The target is the type II toxin-antitoxin system ParD family antitoxin from Cyanobacteriota.

Target sequence: MINITLKQEQETFIQEKLNSGEYNNIDEIITEALLLLEQKDKHYQQWVKETQDKLNIGIEQLNAGQGINSEIVINRLKNKYHTLIK

Starting minibinder sequence: MKKVIKHILKLISEGKNASELLYEASKKARKEFKKLYKKYAKKRPSLAKRMEADIKLAKQVEKVAKNLIKSGIKDPSENLIELLDQFISFN

Folding the sequences together gives this model.
């Protein structure tokens, strides 16, 4: 059995969720919160792995002579980001 | 994020090549992640732990980009360019 003491702001948030009618009880709120936490952790671990893989593959591509011409790269960046700044 | 984008566009206007852009983007990202780490280290330890990993990854890319510049390699590979884009747009 796990017991926790909630901070005031946590109690207020849980009560607001119960009052919204979206949840029948605290167990539903906790279950969904734990699922979301698990999804967030999984997505972060995926991001870390993907970033490490991009670096390793990127180095292998360079060793295989697969560099991308800088002018092409710069044009991609201009097109993608120039409109975002206005 | 807009500060990073403006910085990269400025470097492009200065004639920087793609390897130099990768270096500056990863360096800027590492510095921003360090600022966020300092901001959240006490209040949000799980978020701060994520920032530590982000700093490490940015530092690794920065080192690779620095070596490319030293070696005269101006044209990073597709996946290194994806990392450049990722650091420019990361939230």
């Amino acid at each position: 059995m796990i017991n926790i003491t909630l901070k005031q702001e946590q109690e207020t948030f849980i009560q607001e969720k119960l009052n919204s009618g979206e949840y029948n009880n605290i167990d539903e709120i906790i279950t969904e919160a734990l699922l979301l936490l698990e999804q967030k952790d999984k997505h972060y671990q995926q991001w870390v792995k993907e970033t490490q893989d991009k670096l390793n593959i990127g180095i292998e591509q360079l060793n295989a002579g697969q560099g991308i011409n800088s002018e092409i790269v710069i044009n991609r960046l201009k097109n993608k980001y120039h409109t975002l700044i206005k | 994020m807009k500060k990073v984008i403006k910085h990269i566009l400025k470097l492009i206007s200065e004639g920087k090549n793609a390897s130099e852009l990768l270096y500056e983007a990863s360096k800027k990202a590492r510095k921003e992640f360090k600022k966020l780490y300092k901001k959240y280290a006490k209040k949000r330890p799980s978020l701060a732990k994520r920032m530590e990993a982000d700093i490490k990854l940015a530092k690794q890319v920065e080192k690779v980009a620095k070596n490319l510049i030293k070696s005269g390699i101006k044209d990073p590979s597709e996946n290194l360019i994806e990392l450049l884009d990722q650091f420019i747009s990361f939230n």

All structures and binding outcomes here are computed predictions, not experimental measurements.

## Trial 1: I5L

I5L is predicted to make little difference to binding, so the starting design remains the baseline, the best design so far. In binder helix 1, I5 rests against target Y81, L84 and I85. Leucine gives up I85 but keeps the others, suggesting that either hydrophobic shape serves here.

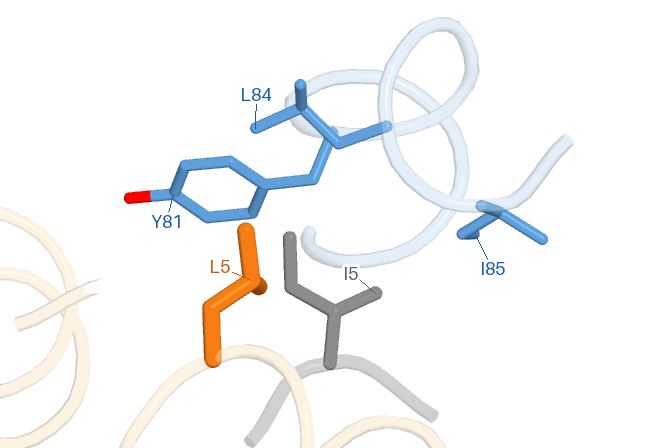
I5L beside target Y81, L84 and I85, with the old side chain gray, the new one orange and target residues blue. Only one of the repeated predictions is pictured each time, with dashes for its possible hydrogen bonds; the discussion ignores those that don't recur across predictions.

## Trial 2: L83F/S89V

Engineered into the baseline, L83F/S89V greatly loosens predicted binding. In binder helix 4, L83 lies against target T51, K54 and L55, and S89 against target Y81. The variant cannot be placed reliably on the target, so its contacts are unknown, and this pair alone cannot show which edit is responsible. Neither is kept.

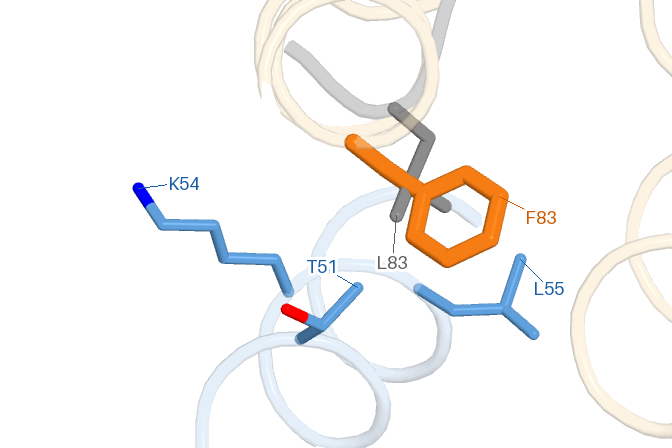
L83F with target T51, K54 and L55.

## Trial 3: F90D

Grafting F90D onto the baseline leaves its modelled grip about the same, and the edit is not retained. This binder loop position only grazes target W47, whether aromatic or acidic, which may explain why so large a chemical change matters so little.

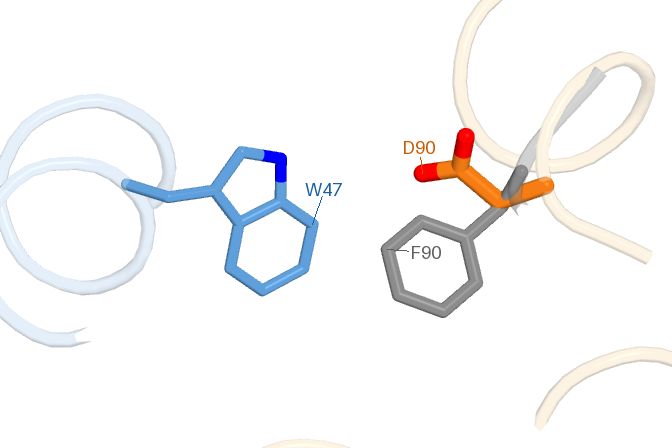
F90D near target W47.

## Trial 4: L83F

Here L83F is examined alone, and predicted binding is sharply diminished. Again no reliable complex emerges, so this edit suffices for a loss like that in trial 2. The rigid ring is probably too bulky for the space leucine occupies against target T51, K54 and L55. The baseline keeps L83.

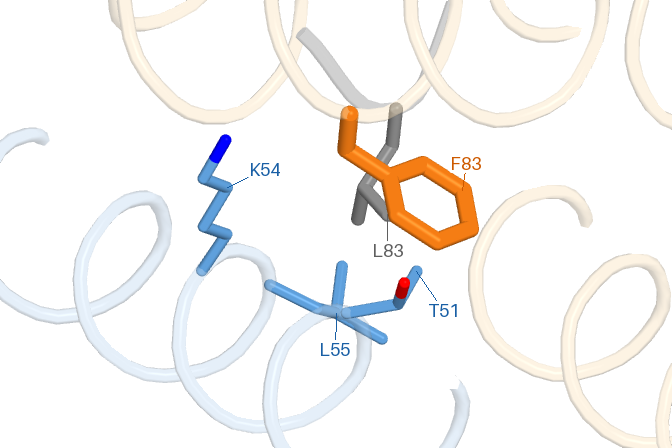
The single edit L83F beside target T51, K54 and L55.

## Trial 5: L68Y/N79A

For L68Y/N79A, the predicted effect on binding is unfavorable, and the baseline stands. Tyrosine in binder helix 3 meets target L62, as leucine does. Alanine in helix 4 retains contact with target K54 and I57 and the backbone hydrogen bond to Q61, but loses asparagine's packing against Q61. Either that loss or the bulk of tyrosine could be responsible.

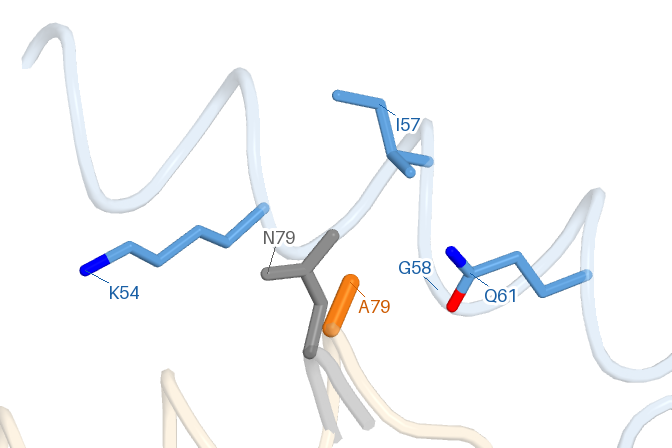
N79A with target K54, I57, G58 and Q61.

## Trial 6: D75E/D85Q

When D75E/D85Q is applied, binding is expected to weaken. The binder's loop residue D75 hydrogen-bonds to the backbone and side chain of target S70, and glutamate, perhaps too long for that geometry, loses these bonds. In helix 4, D85Q trades a salt bridge with target K80 for a hydrogen bond, and leaves target Y81 for L77. The effects cannot be separated, and both edits are dropped.

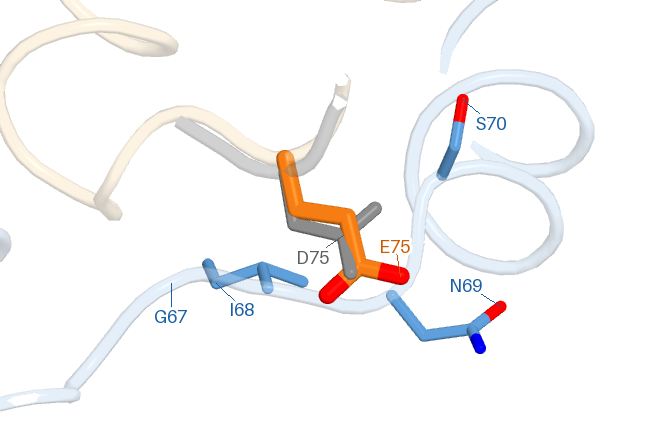
D75E beside target G67, I68, N69 and S70.

## Trial 7: L68F

L68F reads as a loss for predicted binding and is set aside. Phenylalanine still touches target L62, so the local contacts do not explain the result. Together with the tyrosine variant in trial 5, it suggests that an aliphatic side chain fits here better than a flat ring.

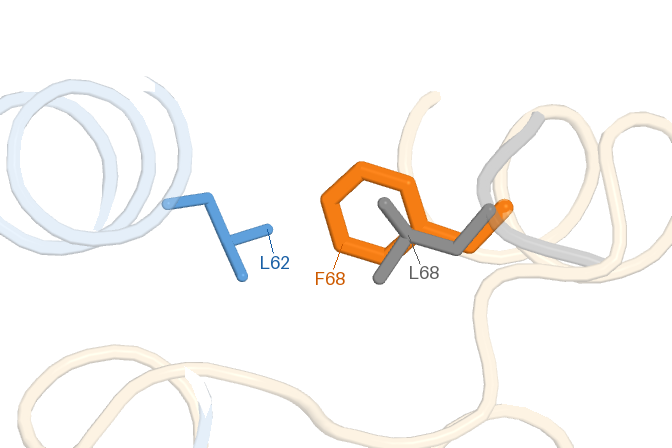
L68F next to target L62.

## Trial 8: P76G/Q86H

Built into the baseline, P76G/Q86H loosens computed binding and is not kept. Binder P76 shares a backbone hydrogen bond with target I68, while binder Q86 lies against target W47 and hydrogen-bonds to T51 and K54. The variant's placement is too uncertain to read. Glycine may slacken the loop, or histidine may miss glutamine's partners.

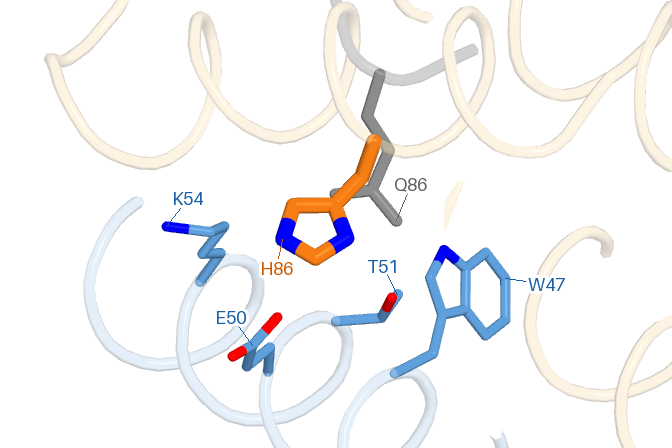
Q86H among target W47, E50, T51 and K54.

## Trial 9: K6V/P76D

Adding K6V/P76D weakens the predicted grip, so the baseline is unchanged. Valine in helix 1 scarcely reaches target I85, which lysine contacts. Aspartate keeps the backbone bond to target I68 and now touches S70, while binder A18 loses its hold on that serine. Both variants lacking P76 fare worse, hinting that proline shapes the loop, though each carries a second edit.

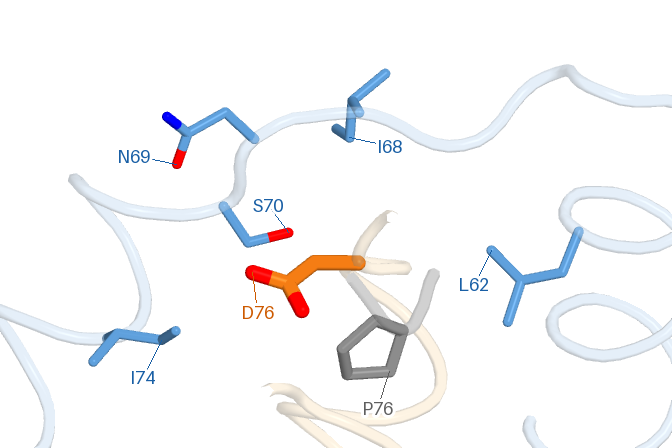
P76D with target L62, I68, N69, S70 and I74.

## Trial 10: N79K/Q86E

With N79K/Q86E, modelled binding is essentially unaffected, and the pair is not adopted. Lysine reproduces asparagine's contacts with target K54, I57 and Q61. Glutamate forms a salt bridge with target K54 in place of glutamine's hydrogen bonds and its packing against target W47. The new charge pairing may roughly repay what is lost.

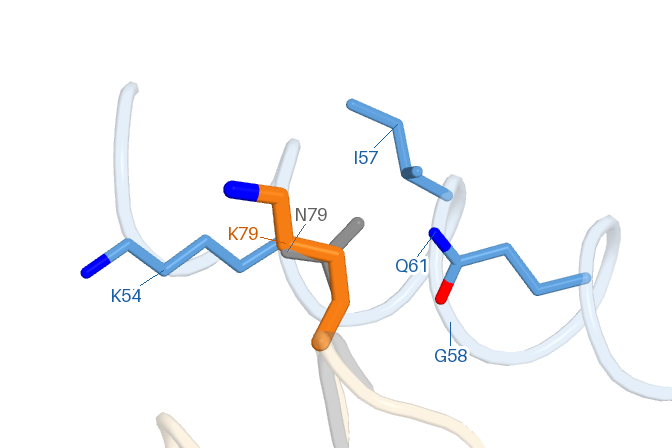
N79K beside target K54, I57, G58 and Q61.

## Trial 11: L83V/D85K

The prediction for L83V/D85K is favorable, and this variant becomes the baseline. Valine keeps leucine's contacts with target T51, K54 and L55, consistent with a site that suits a compact side chain. D85K gives up the salt bridge to target K80 and the hydrogen bonds to Y81, and instead lies against L77 and K80, presumably through lysine's hydrocarbon stem.

Elsewhere, binder L9, L21 and F33 gain contact with target Y81, I74 and W47, respectively. Better nonpolar packing may outweigh the lost polar bonds, but neither edit can be credited alone.

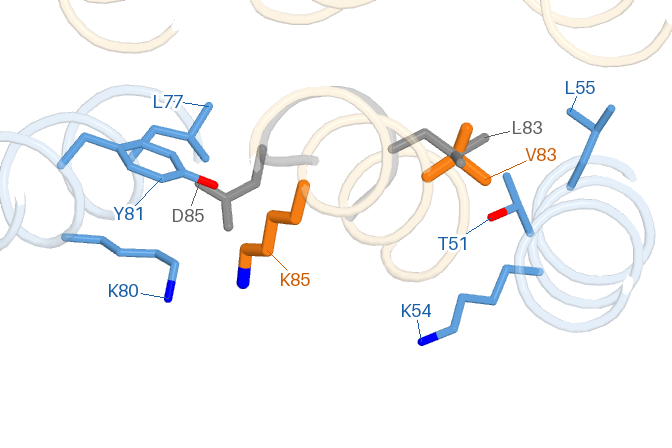
L83V/D85K with target T51, K54, L55, L77, K80 and Y81.

## Trial 12: E78D

Once E78D is applied, binding is expected to weaken. In binder helix 4, E78 touches target I68 and forms a salt bridge with R76. Aspartate keeps the packing and the charge but loses the bridge, probably because it is one methylene too short. E78 stays.

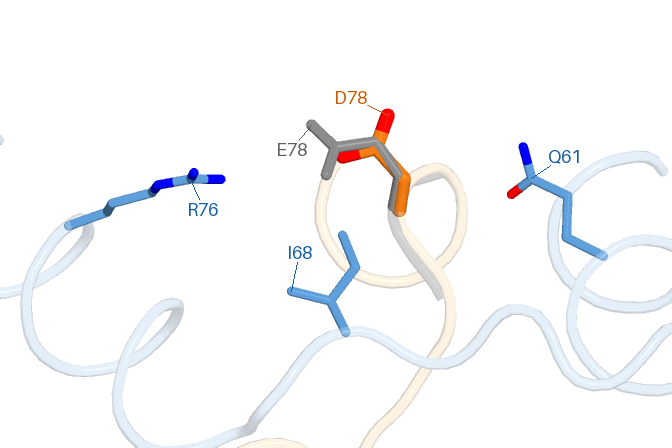
E78D near target Q61, I68 and R76.

## Trial 13: D54P

D54P is a gain for predicted binding and is carried forward. In the baseline, this helix 3 aspartate only skims target Y44, W47 and V48, whereas proline settles against W47. Proline often disrupts helices, but its nonpolar ring plausibly suits this hydrophobic patch better than a carboxylate does.

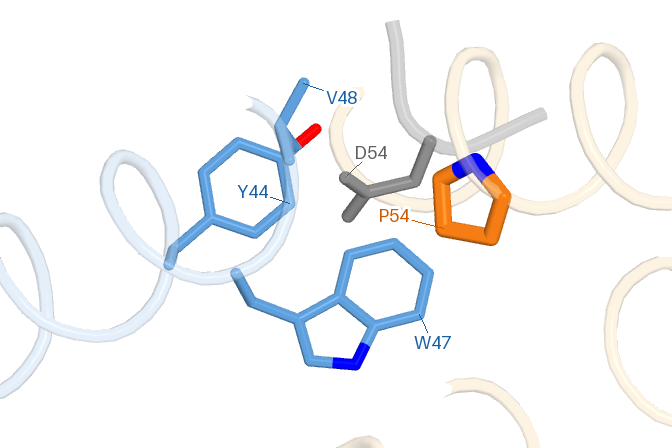
D54P beside target Y44, W47 and V48.

## Trial 14: I12M

Introduced into the baseline, I12M loosens modelled binding and is discarded. Methionine keeps isoleucine's contacts with target I74 and K78 and adds L77. However, binder L21 loses target L77, and binder I5 and K6 lose target I85. The longer side chain may gain its contact at its neighbors' expense.

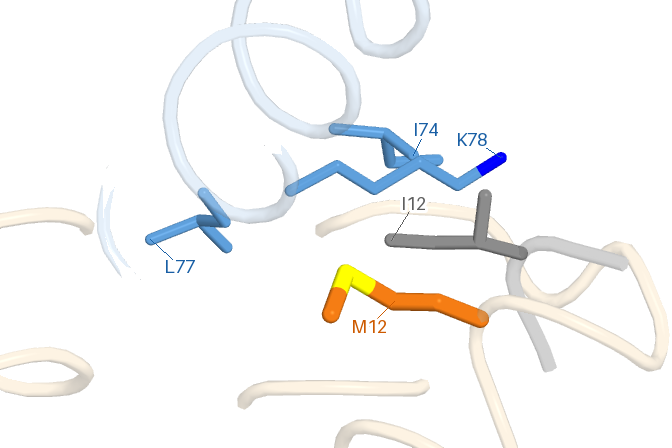
I12M with target I74, L77 and K78.

## Trial 15: R50K/Q86F

Grafting R50K/Q86F onto the baseline severely weakens its predicted grip, and neither edit is kept. Lysine preserves arginine's salt bridge with target D41 and its contacts with Y44. Phenylalanine lies against target W47, E50 and T51, but glutamine's hydrogen bonds to W47 and T51 are gone. Q86F is thus the likelier cause, although it is not tested alone.

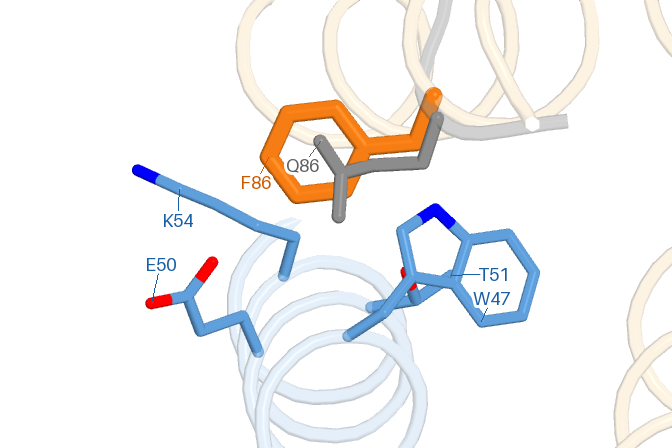
Q86F among target W47, E50, T51 and K54.

## Trial 16: F90P

Here the edit is F90P, and computed binding is diminished. In the current baseline, binder F90 rests against target Y44 and W47, unlike its marginal placement in trial 3. Proline hardly reaches that tryptophan, and binder P54 loses contact with it too. The aromatic ring may now contribute, or proline may constrain the loop unfavorably. F90 remains.

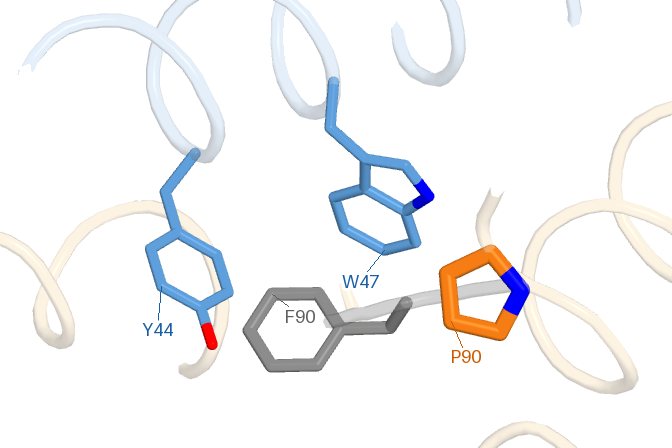
F90P near target Y44 and W47.

## Trial 17: L47E

For L47E, the predicted effect is favorable, and the edit joins the baseline. Leucine in binder helix 3 only brushes target K40, while glutamate forms a salt bridge with it. Binder R44 and R50 also lie near that lysine, so the acid may additionally ease repulsion among the positive charges.

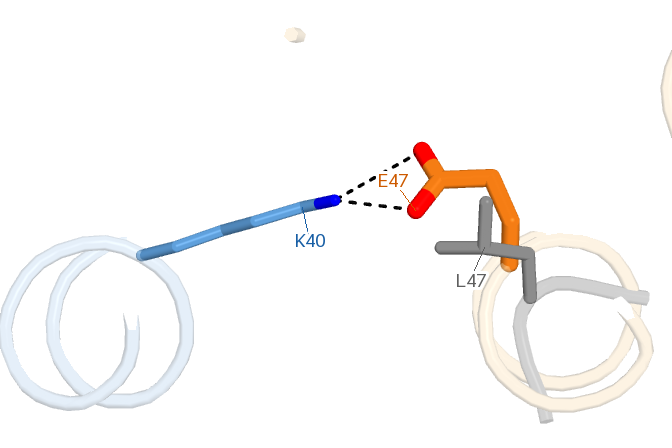
L47E beside target K40.

## What the target wants from a binder

The best design overall carries L47E/D54P/L83V/D85K. It is predicted to bind far better than the start, and its interface is modelled with confidence.

Final sequence: MKKVIKHILKLISEGKNASELLYEASKKARKEFKKLYKKYAKKRPSEAKRMEAPIKLAKQVEKVAKNLIKSGIKDPSENLIEVLKQFISFN

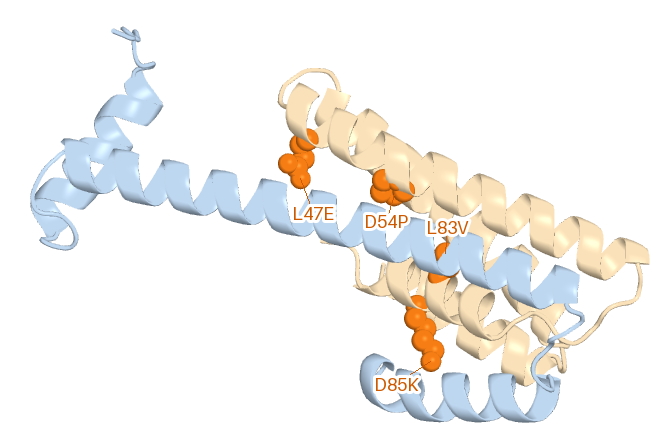
The final complex, with the target pale blue, the binder pale orange and the side chains of L47E/D54P/L83V/D85K as orange spheres.

The predictions favor closely fitted nonpolar side chains along the target's helices. Binder I5, L9 and I12 cover the target from I74 to I85, binder P54, L57, F87 and F90 gather around target W47, and binder L68 and L80 meet target L62. A compact aliphatic residue is favored at binder position 83, with valine supported only in combination with K85.

They also favor polar groups with suitable charge and reach: glutamates at binder positions 47 and 78 for target K40 and R76. On the weaker evidence of paired edits, they support keeping binder D75 and P76 against target I68 to S70, and glutamine or possibly glutamate at binder position 86, near target T51 and K54.

The changes they disfavor in the binder are aromatic rings at 68, 83 and probably 86, methionine at 12, a shorter acid at 78 and proline at 90.